Reshaping a Small Binder for the Sheet Edge of a DUF4265 Protein

The surface covered here belongs to a DUF4265 domain-containing protein from Actinomycetota. It combines a greasy floor with a polar rim. Strand residues Ile, Leu, Phe, Val and Ala supply the floor, while nearby loops add prolines, several aspartates and an arginine. The binder is a 63-residue minibinder. Every structure here is computed, and every verdict on binding is a prediction drawn from a modelled interface, not a measurement.

Target sequence: MTGSAQPNPPSPRNPVGNPVLIFLPGCPDCDLTCDPLLAQPSGGDTYRILEVPTESATVGIDDLVIALESDAVLEFVAVIERRCLASFSFHLPGWINRDRFLDQLATTGVASNEVRHRVFMCNASSEEQVHALCDLLNEFRVSARLCDHVTQHWHALSA

Starting binder sequence: MLLDEIEYDGYTASITEIENPSGKKFIEFQIRDKKGKIRAESPGFYKELEKAREAAKFVLEIL

Backbone model:
């Protein structure tokens, strides 16, 4: 009796691999160290960004990027597919209930990163998300800076 | 300010010097296809033109 069984393994259609860290170049004029970002290998030298960056709007969540190994680290080179449309940077004033704000933030669908106590970076990936977050910030009277990822220009949302 | 352009296989890489509000200068690049659509970009991370050129050329080969 031959029991040659070939179990059918799951068929992942995407490249499989553990997430890796990609280092962003720091701002040259302030000598800041870039926080690395988790990214999913996507084939060749391409990677999908998995996190909201802490300081930069160069890339955003779900963007497809090129990175190259330099001195045993992967360094960002370029964005080749932008999925993130905008970054928001804001401080949540202490008089605002943090948990209530976070519950409402979750309904907008934006990705968020509380980079320091009550300091947030958020990535919006659609015009609907941009508008929803703007409305939320206005409702709570939270001032923010916004960067359109196409133009890379930061500007204030409330005067 | 445009510092250089590199054409490769129907793509054009534009390498530009930009200045932040404090007056510091940085170099970025953008790669556009024949229709003018941005296919790749690396904003504001280079201090030296030659490094930006090398990176842009590498990206052009991948596209």
């Amino acid at each position: 009796m031959t029991g040659s069984a070939q179990p059918n393994p799951p068929s992942p259609r995407n490249p499989v691999g553990n997430p890796v860290l990609i280092f962003l170049p720091g701002c040259p004029d302030c000598d800041l160290t870039c926080d690395p970002l988790l990214a999913q290998p996507s084939g060749g030298d391409t990677y999908r960004i998995l996190e909201v960056p802490t300081e930069s709007a160069t890339v955003g969540i779900d963007d497809l990027v090129i990175a190259l190994e330099s001195d045993a680290v992967l360094e960002f080179v370029a964005v080749i597919e932008r999925r993130c449309l905008a970054s928001f940077s804001f401080h949540l004033p202490g008089w605002i209930n943090r948990d209530r704000f976070l519950d409402q933030l979750a309904t907008t669908g934006v990705a968020s990163n509380e980079v320091r106590h009550r300091v947030f970076m958020c990535n919006a990936s659609s015009e609907e998300q941009v508008h929803a977050l703007c409305d939320l910030l206005n409702e709570f009277r939270v001032s923010a800076r916004l960067c359109d990822h196409v133009t890379q220009h930061w500007h204030a949302l409330s005067a | 300010m445009l510092l250089d352009e590199i054409e490769y296989d129907g793509y054009t890489a534009s390498i530009t010097e930009i200045e932040n509000p404090s007056g510091k200068k940085f170099i970025e690049f953008q790669i556009r296809d024949k229709k003018g659509k941005i296919r790749a970009e690396s904003p504001g991370f280079y201090k030296e033109l030659e490094k930006a050129r090398e990176a842009a050329k590498f990206v052009l080969e991948i596209l």

In the starting model, the binder's Phe26 lies on target Pro28 and its Phe29 on Ala78. Glu41 pairs through its backbone with the backbone of Val79, and its side chain forms a salt bridge with Arg82. Ser42 hydrogen-bonds through its side chain to the backbone of Val77. Pro43 and Phe45 cover Thr58, with Pro43 also reaching Gln152. On the helix, Phe58, Val59 and Ile62 cover Ile66, and Phe58 also covers Leu68. This design is the first parent; each step starts from the current parent and usually changes two binder residues.

Here Ser42 to Glu and Phe45 to Tyr are examined. Binding to the target is predicted to be greatly diminished by the pair, so the parent stays. Ser42 had its bond to Val77 and a contact with Ala78, and Phe45 rested on Thr58; the double mutant settles into no reliable arrangement. Glu is much larger than Ser, so crowding at position 42 is one possible cause, though the pair cannot separate the two mutations.

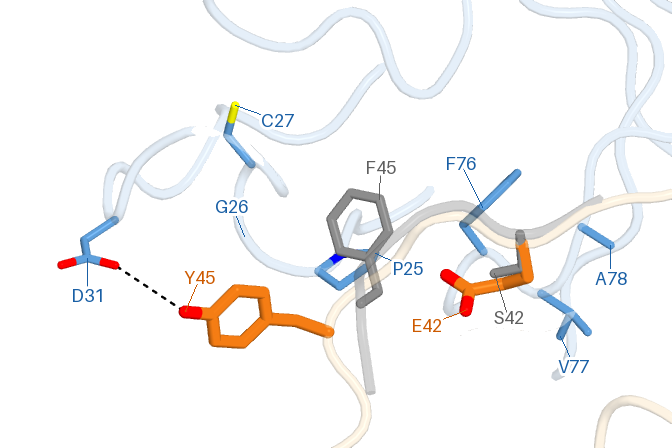
Close-up of Phe45 to Tyr and Ser42 to Glu, with the old side chains gray, the new ones orange, and target residues Pro25, Phe76, Val77 and Ala78 among those in blue. In every panel, a dashed line is a polar contact in that particular model; the description keeps to bonds found in a majority of the models.

The entry for Phe45 to His with Phe58 to Arg lists its predicted effect on binding as favorable, and the double mutant becomes the parent. His45 leaves Thr58 for Pro25 and Phe76. Arg58 keeps Leu68 but gives up Ile66. Elsewhere Ile62 gains Asp45, while Pro43 loses Thr58. His keeps an aromatic ring, which probably suits Pro25 and Phe76, but the credit belongs to the pair.

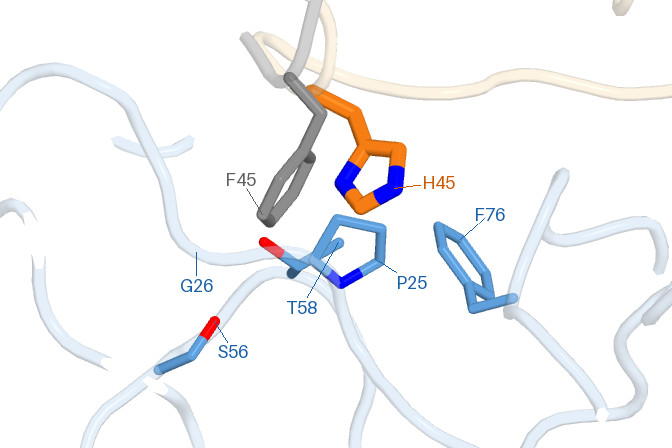
Close-up of Phe45 to His beside target residues Pro25, Gly26, Ser56, Thr58 and Phe76.

After Phe26 to Met and Glu41 to Lys, the binder is predicted to show a large loss in affinity relative to the parent, which is kept. Met26 still covers Pro28. Lys41 keeps the backbone pairing with Val79 but loses the salt bridge to Arg82. Phe29 shifts from Ala78 to Val77, Pro43 gains Phe76, and Ser42 loses both its bond to Val77 and its contact with Ala78. The likeliest reason is charge: Lys puts a positive group where Arg82 had a negative partner.

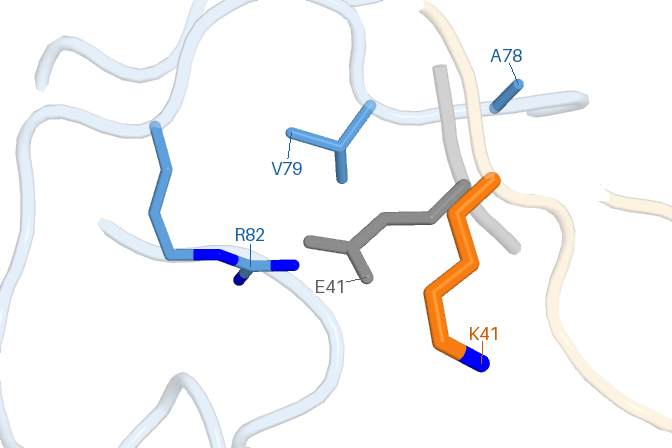
Close-up of Glu41 to Lys beside target residues Ala78, Val79 and Arg82.

With Phe26 to Tyr and Pro43 to Gly, the binder is expected to bind more tightly, and it becomes the new parent. Tyr26 keeps the contact with Pro28, whereas Gly43 drops the one Pro43 had with Gln152. Lys24 gains a salt bridge with Asp31, but Ser42 loses its bond to Val77 and its hold on Ala78. With contacts both won and lost, the model does not show clearly where the gain comes from.

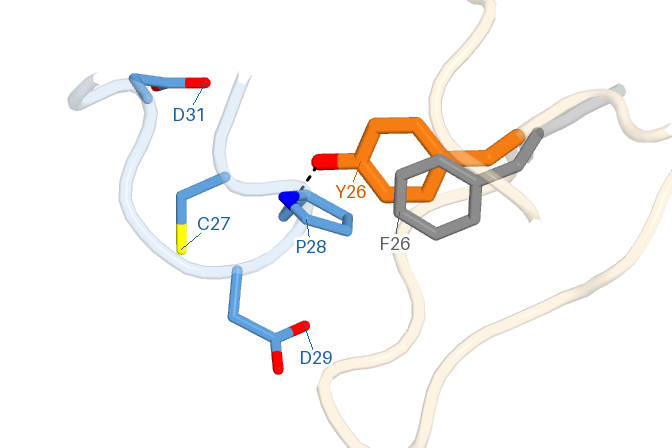
Close-up of Phe26 to Tyr beside target residues Cys27, Pro28, Asp29 and Asp31.

Here Ser22 to Lys and Tyr46 to Arg are examined. Binding is predicted to be essentially unaffected by them, and the parent is retained. Residue 22 only grazes Asp29 before and after. Tyr46 brushes Val77, and Arg46 brushes Val77 and Phe76. The Lys24 bridge to Asp31 disappears. Both sites touch the target so lightly that a small effect is unsurprising.

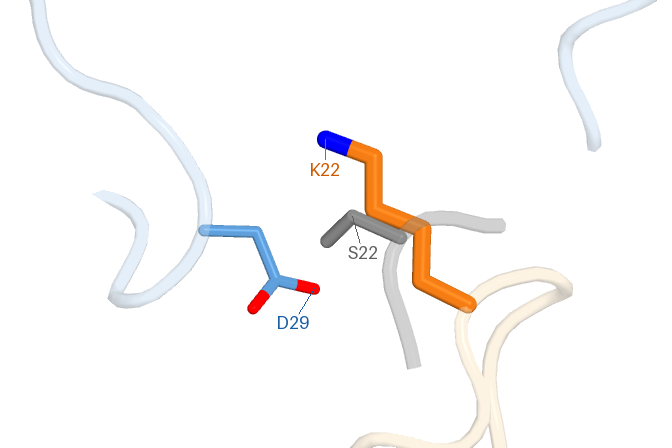
Close-up of Ser22 to Lys beside target residue Asp29.

The entry for His45 to Phe with Tyr46 to Arg lists its predicted effect on binding as null, so the parent does not change. Phe45 loses the firm contacts His45 had with Pro25 and Phe76, and the Lys24 bridge to Asp31 goes too. In return, Arg46 covers Pro28 and the backbone of Gly43 pairs with that of Val77. The gains and losses may simply offset each other.

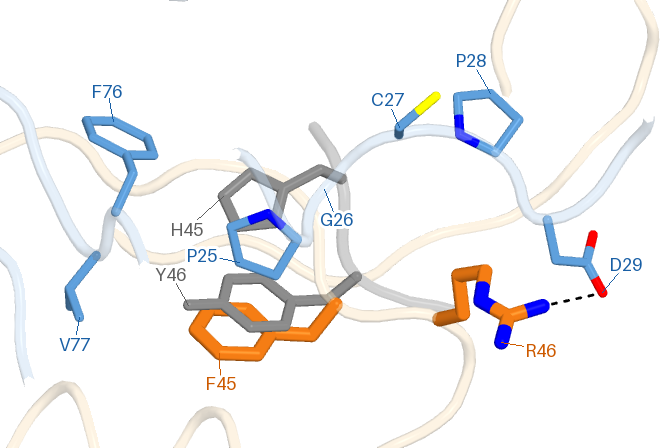
Close-up of Tyr46 to Arg and His45 to Phe, with target residues Pro25, Pro28, Phe76 and Val77 among those drawn.

After Ile18 to Glu and His45 to Phe, the binder is predicted to show a large loss in affinity relative to the parent, which stands. Yet Phe45 now covers Pro25, Gly26, Pro28, Thr58 and Phe76, more than His45 did. Residue 18 has no steady target contact in either version. Glu swaps a greasy side chain for a charged one, which may upset the binder's own packing; the contacts themselves do not explain the loss.

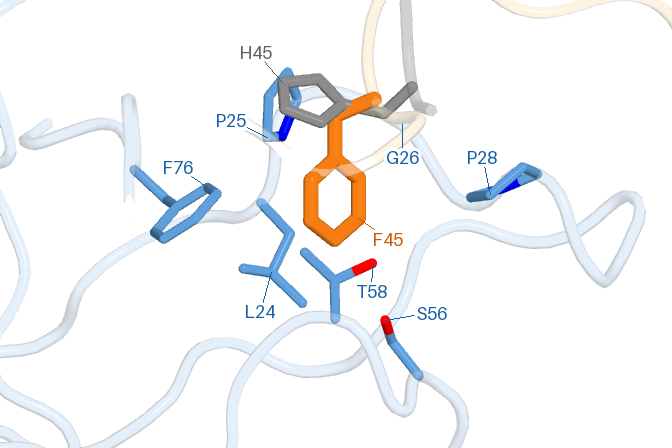
Close-up of His45 to Phe, with target residues Pro25, Gly26, Pro28, Thr58 and Phe76 among those drawn.

With Arg58 to Ala and Ile62 to Val, the binder is expected to bind less tightly, and the parent is kept. Arg58 covered Leu68, which Ala58 only grazes. Ile62 reached Asp45, Ile66 and Leu68, while Val62 keeps just Ile66. Both new side chains are smaller, and the lost coverage plausibly accounts for the drop.

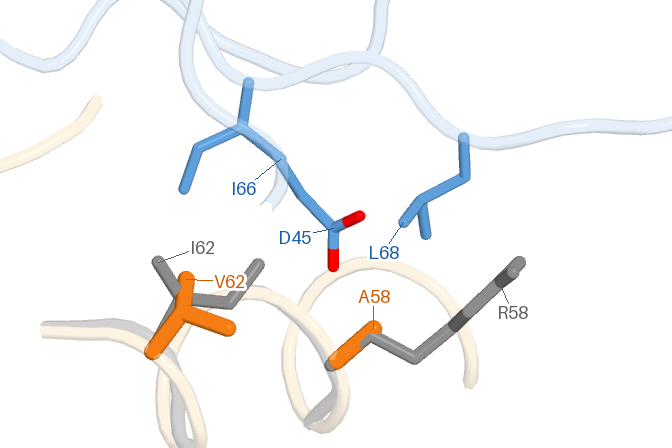
Close-up of Ile62 to Val and Arg58 to Ala beside target residues Asp45, Ile66 and Leu68, with the old binder laid onto the new pose.

Here Asn20 to Asp and Ala40 to Asp are examined. Binding is predicted to be greatly diminished by them, and the parent remains. Asn20 lightly touched Pro28 and Asp29, and Ala40 lightly touched Ala78, Val79 and Ile80; the mutant gives no dependable pose. An added negative charge probably suits neither the acidic Asp29 nor the nonpolar strand.

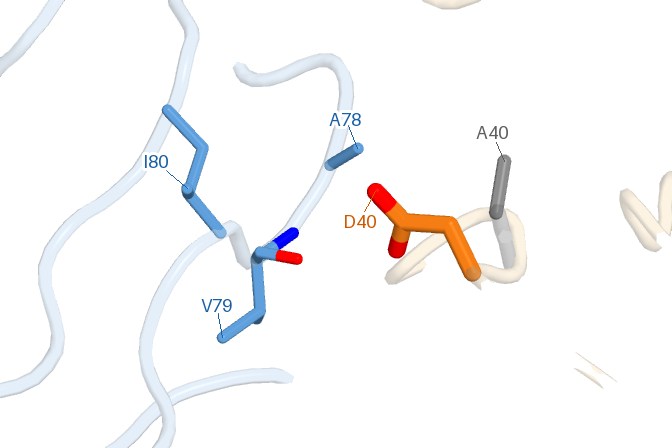
Close-up of Ala40 to Asp beside target residues Ala78, Val79 and Ile80.

The entry for Phe29 to Asp with Lys47 to Arg lists its predicted effect on binding as strongly unfavorable, so the parent holds. Phe29 covered Val77 and Ala78, and Asp29 on the binder holds nothing steadily. Arg47 adds only a faint touch on Pro28. A small charged group is likely a poor replacement for a ring on this nonpolar strand.

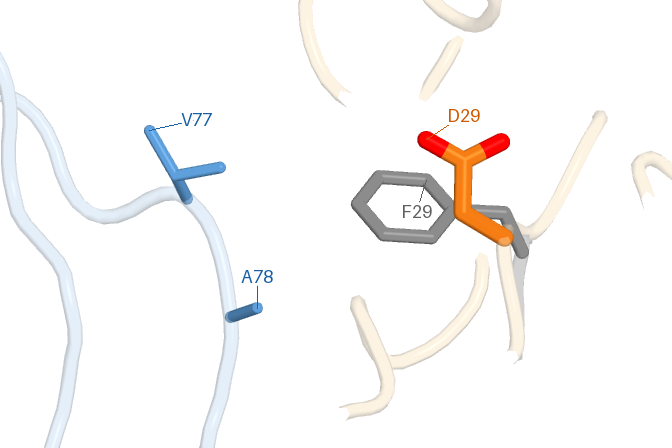
Close-up of Phe29 to Asp beside target residues Val77 and Ala78.

After Ser42 to Leu and His45 to Ser, the binder is predicted to show a large loss in affinity relative to the parent, which is unchanged. Ser42 lightly touched Thr58, Phe76, Val77 and Ala78, and His45 covered Pro25 and Phe76. The mutant has no trustworthy pose. Ser45 lacks the ring that met Phe76, a plausible weakness, but Leu42 may be equally to blame.

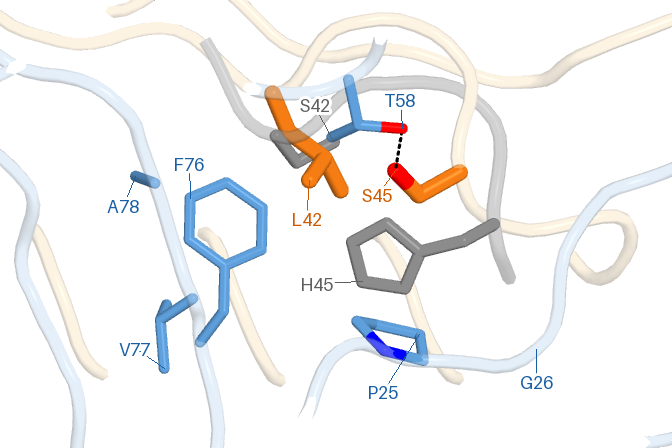
Close-up of His45 to Ser and Ser42 to Leu, with target residues Pro25, Gly26, Thr58, Phe76, Val77 and Ala78.

With Ala40 to Asp and Ser42 to Arg, the binder is expected to bind far less tightly, and the parent is retained. The binder sits differently on the target. Asp40 now forms a salt bridge with Arg82, while Arg42 pairs through its backbone with Val79 and covers Val79 and Gln152. Arg42 also lies close to Arg82, and repulsion between like charges may contribute to the loss.

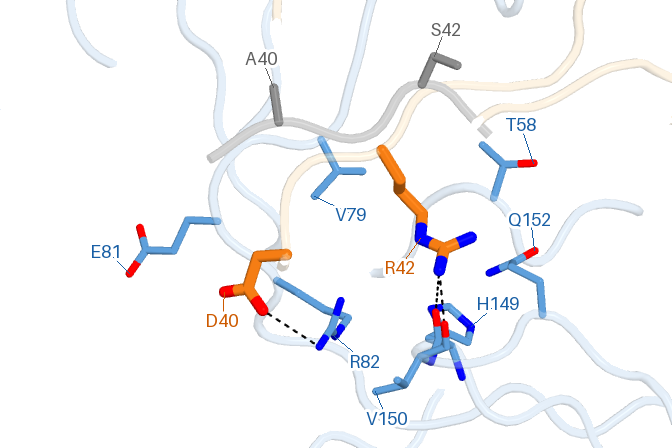
Close-up of Ser42 to Arg and Ala40 to Asp, with target residues Val79, Arg82 and Gln152 among those drawn.

Here Arg39 to Leu and Leu63 to Met are examined. Binding is predicted to be diminished by them, and the parent stays. Residue 39 grazes Val79 and Ile80 in both versions, while Met63 loses Leu63's faint touch on Ile80. Pro21 gains His153, the Arg58 side chain gains a hydrogen bond to the backbone of Glu69, and the Lys24 bridge to Asp31 is lost. These mixed changes do not explain the result.

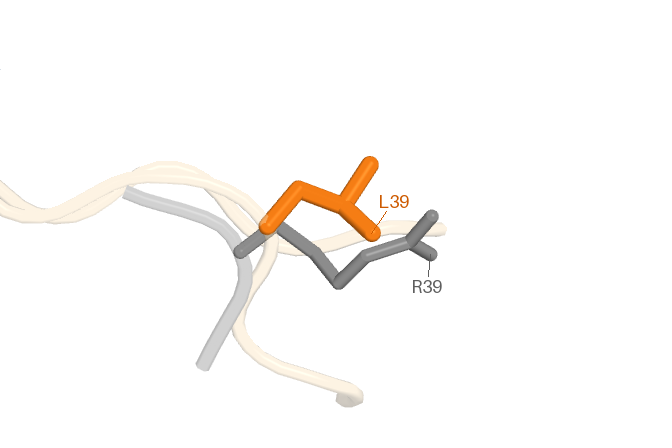
Close-up of Arg39 to Leu, with no target residue close enough to be drawn.

The entry for Ser42 to Met with Arg58 to Gln lists its predicted effect on binding as strongly unfavorable, and the parent stands. Met42 still grazes Phe76 and Val77 but leaves Thr58 and Ala78. Gln58 keeps Leu68. His45 loses Phe76, and Lys24 loses Asp31. The extra bulk of Met may disturb this crowded patch, though the pairing leaves that unproven.

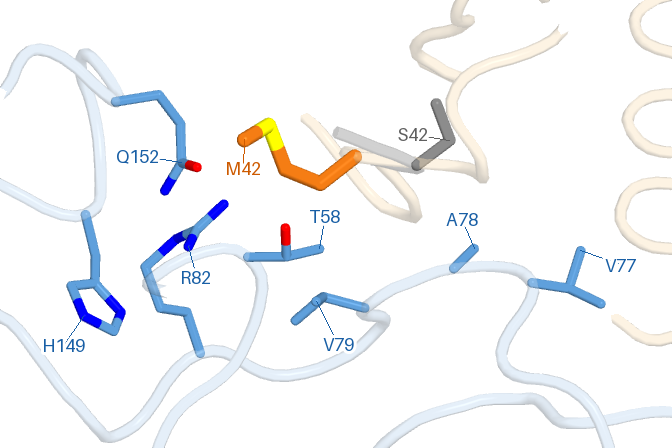
Close-up of Ser42 to Met, with target residues Thr58, Val77, Ala78 and Val79 among those drawn.

After Tyr26 to Phe and Val59 to Tyr, the binder is predicted to show a large loss in affinity relative to the parent, which is kept. Tyr26 covered Pro28 and Val59 covered Ile66; the mutant reaches no settled pose. Phe26 was accommodated in earlier parents, so the much bulkier Tyr59 is the likelier problem, but this is not isolated.

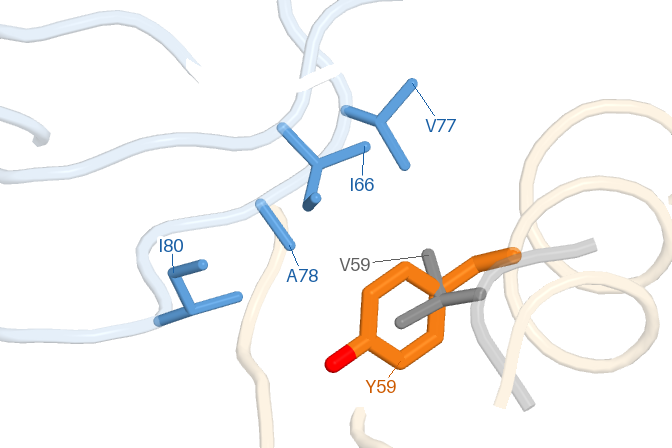
Close-up of Val59 to Tyr beside target residues Ile66, Val77, Ala78 and Ile80.

With Tyr11 to Asn and Ser22 to Lys, the binder is expected to bind more tightly, and it becomes the parent. Residue 11 has no steady target contact before or after, and Lys22 gives up even Ser22's light touch on Asp29. The contacts therefore offer no explanation. Ser22 to Lys made no clear difference beside Tyr46 to Arg, but that does not assign the credit to Asn11.

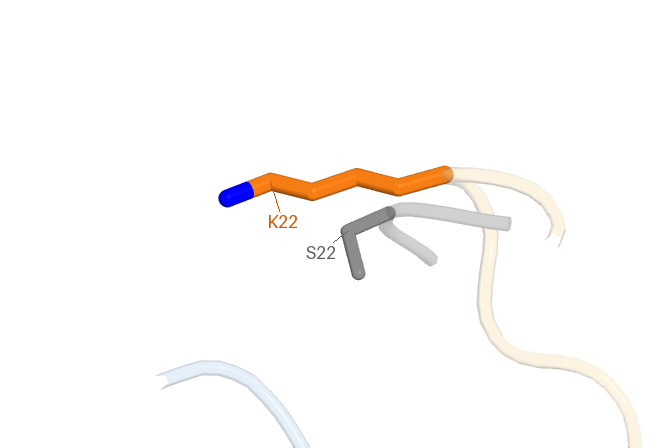
Close-up of Ser22 to Lys, with the old binder laid onto the new pose and no target residue close enough to be drawn.

This last parent is the best design overall, and it is predicted to bind far better than the starting binder.

Final binder sequence: MLLDEIEYDGNTASITEIENPKGKKYIEFQIRDKKGKIRAESGGHYKELEKAREAAKRVLEIL

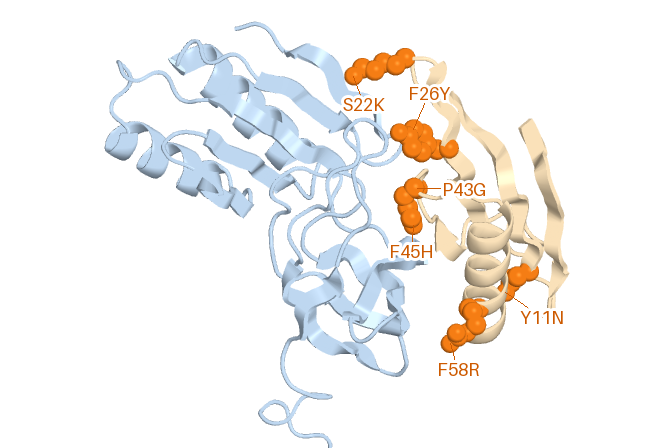
The whole final complex, with the target pale blue, the binder pale orange, and the side chains that differ from the start shown as orange spheres.

The predictions favor a binder that matches the target's greasy floor and its charged rim. Over Val77 and Ala78, position 29 calls for a nonpolar ring. Position 26 carries an aromatic residue on Pro28, and position 45 does best with a ring near Pro25 and Phe76: His serves in the final design, and Phe held level in one pairing. At 41, an acid answers Arg82, and Lys there is best avoided. Lys24 can pair with Asp31, but losing that bridge twice left predicted binding about level, so it looks helpful rather than essential.

On the helix, Arg58 covers Leu68, Val59 fits Ile66, and Ile62 reaches both Ile66 and Asp45. Trimming 58 and 62 together costs predicted affinity, and a bulky Tyr at 59 is a risk. Position 42 appears to want something small: Glu, Leu, Arg and Met all accompany large predicted losses. Asp at 40 does too, both times it appears. Because nearly all these mutations came in pairs, such lessons are strong hints about single positions, not proof.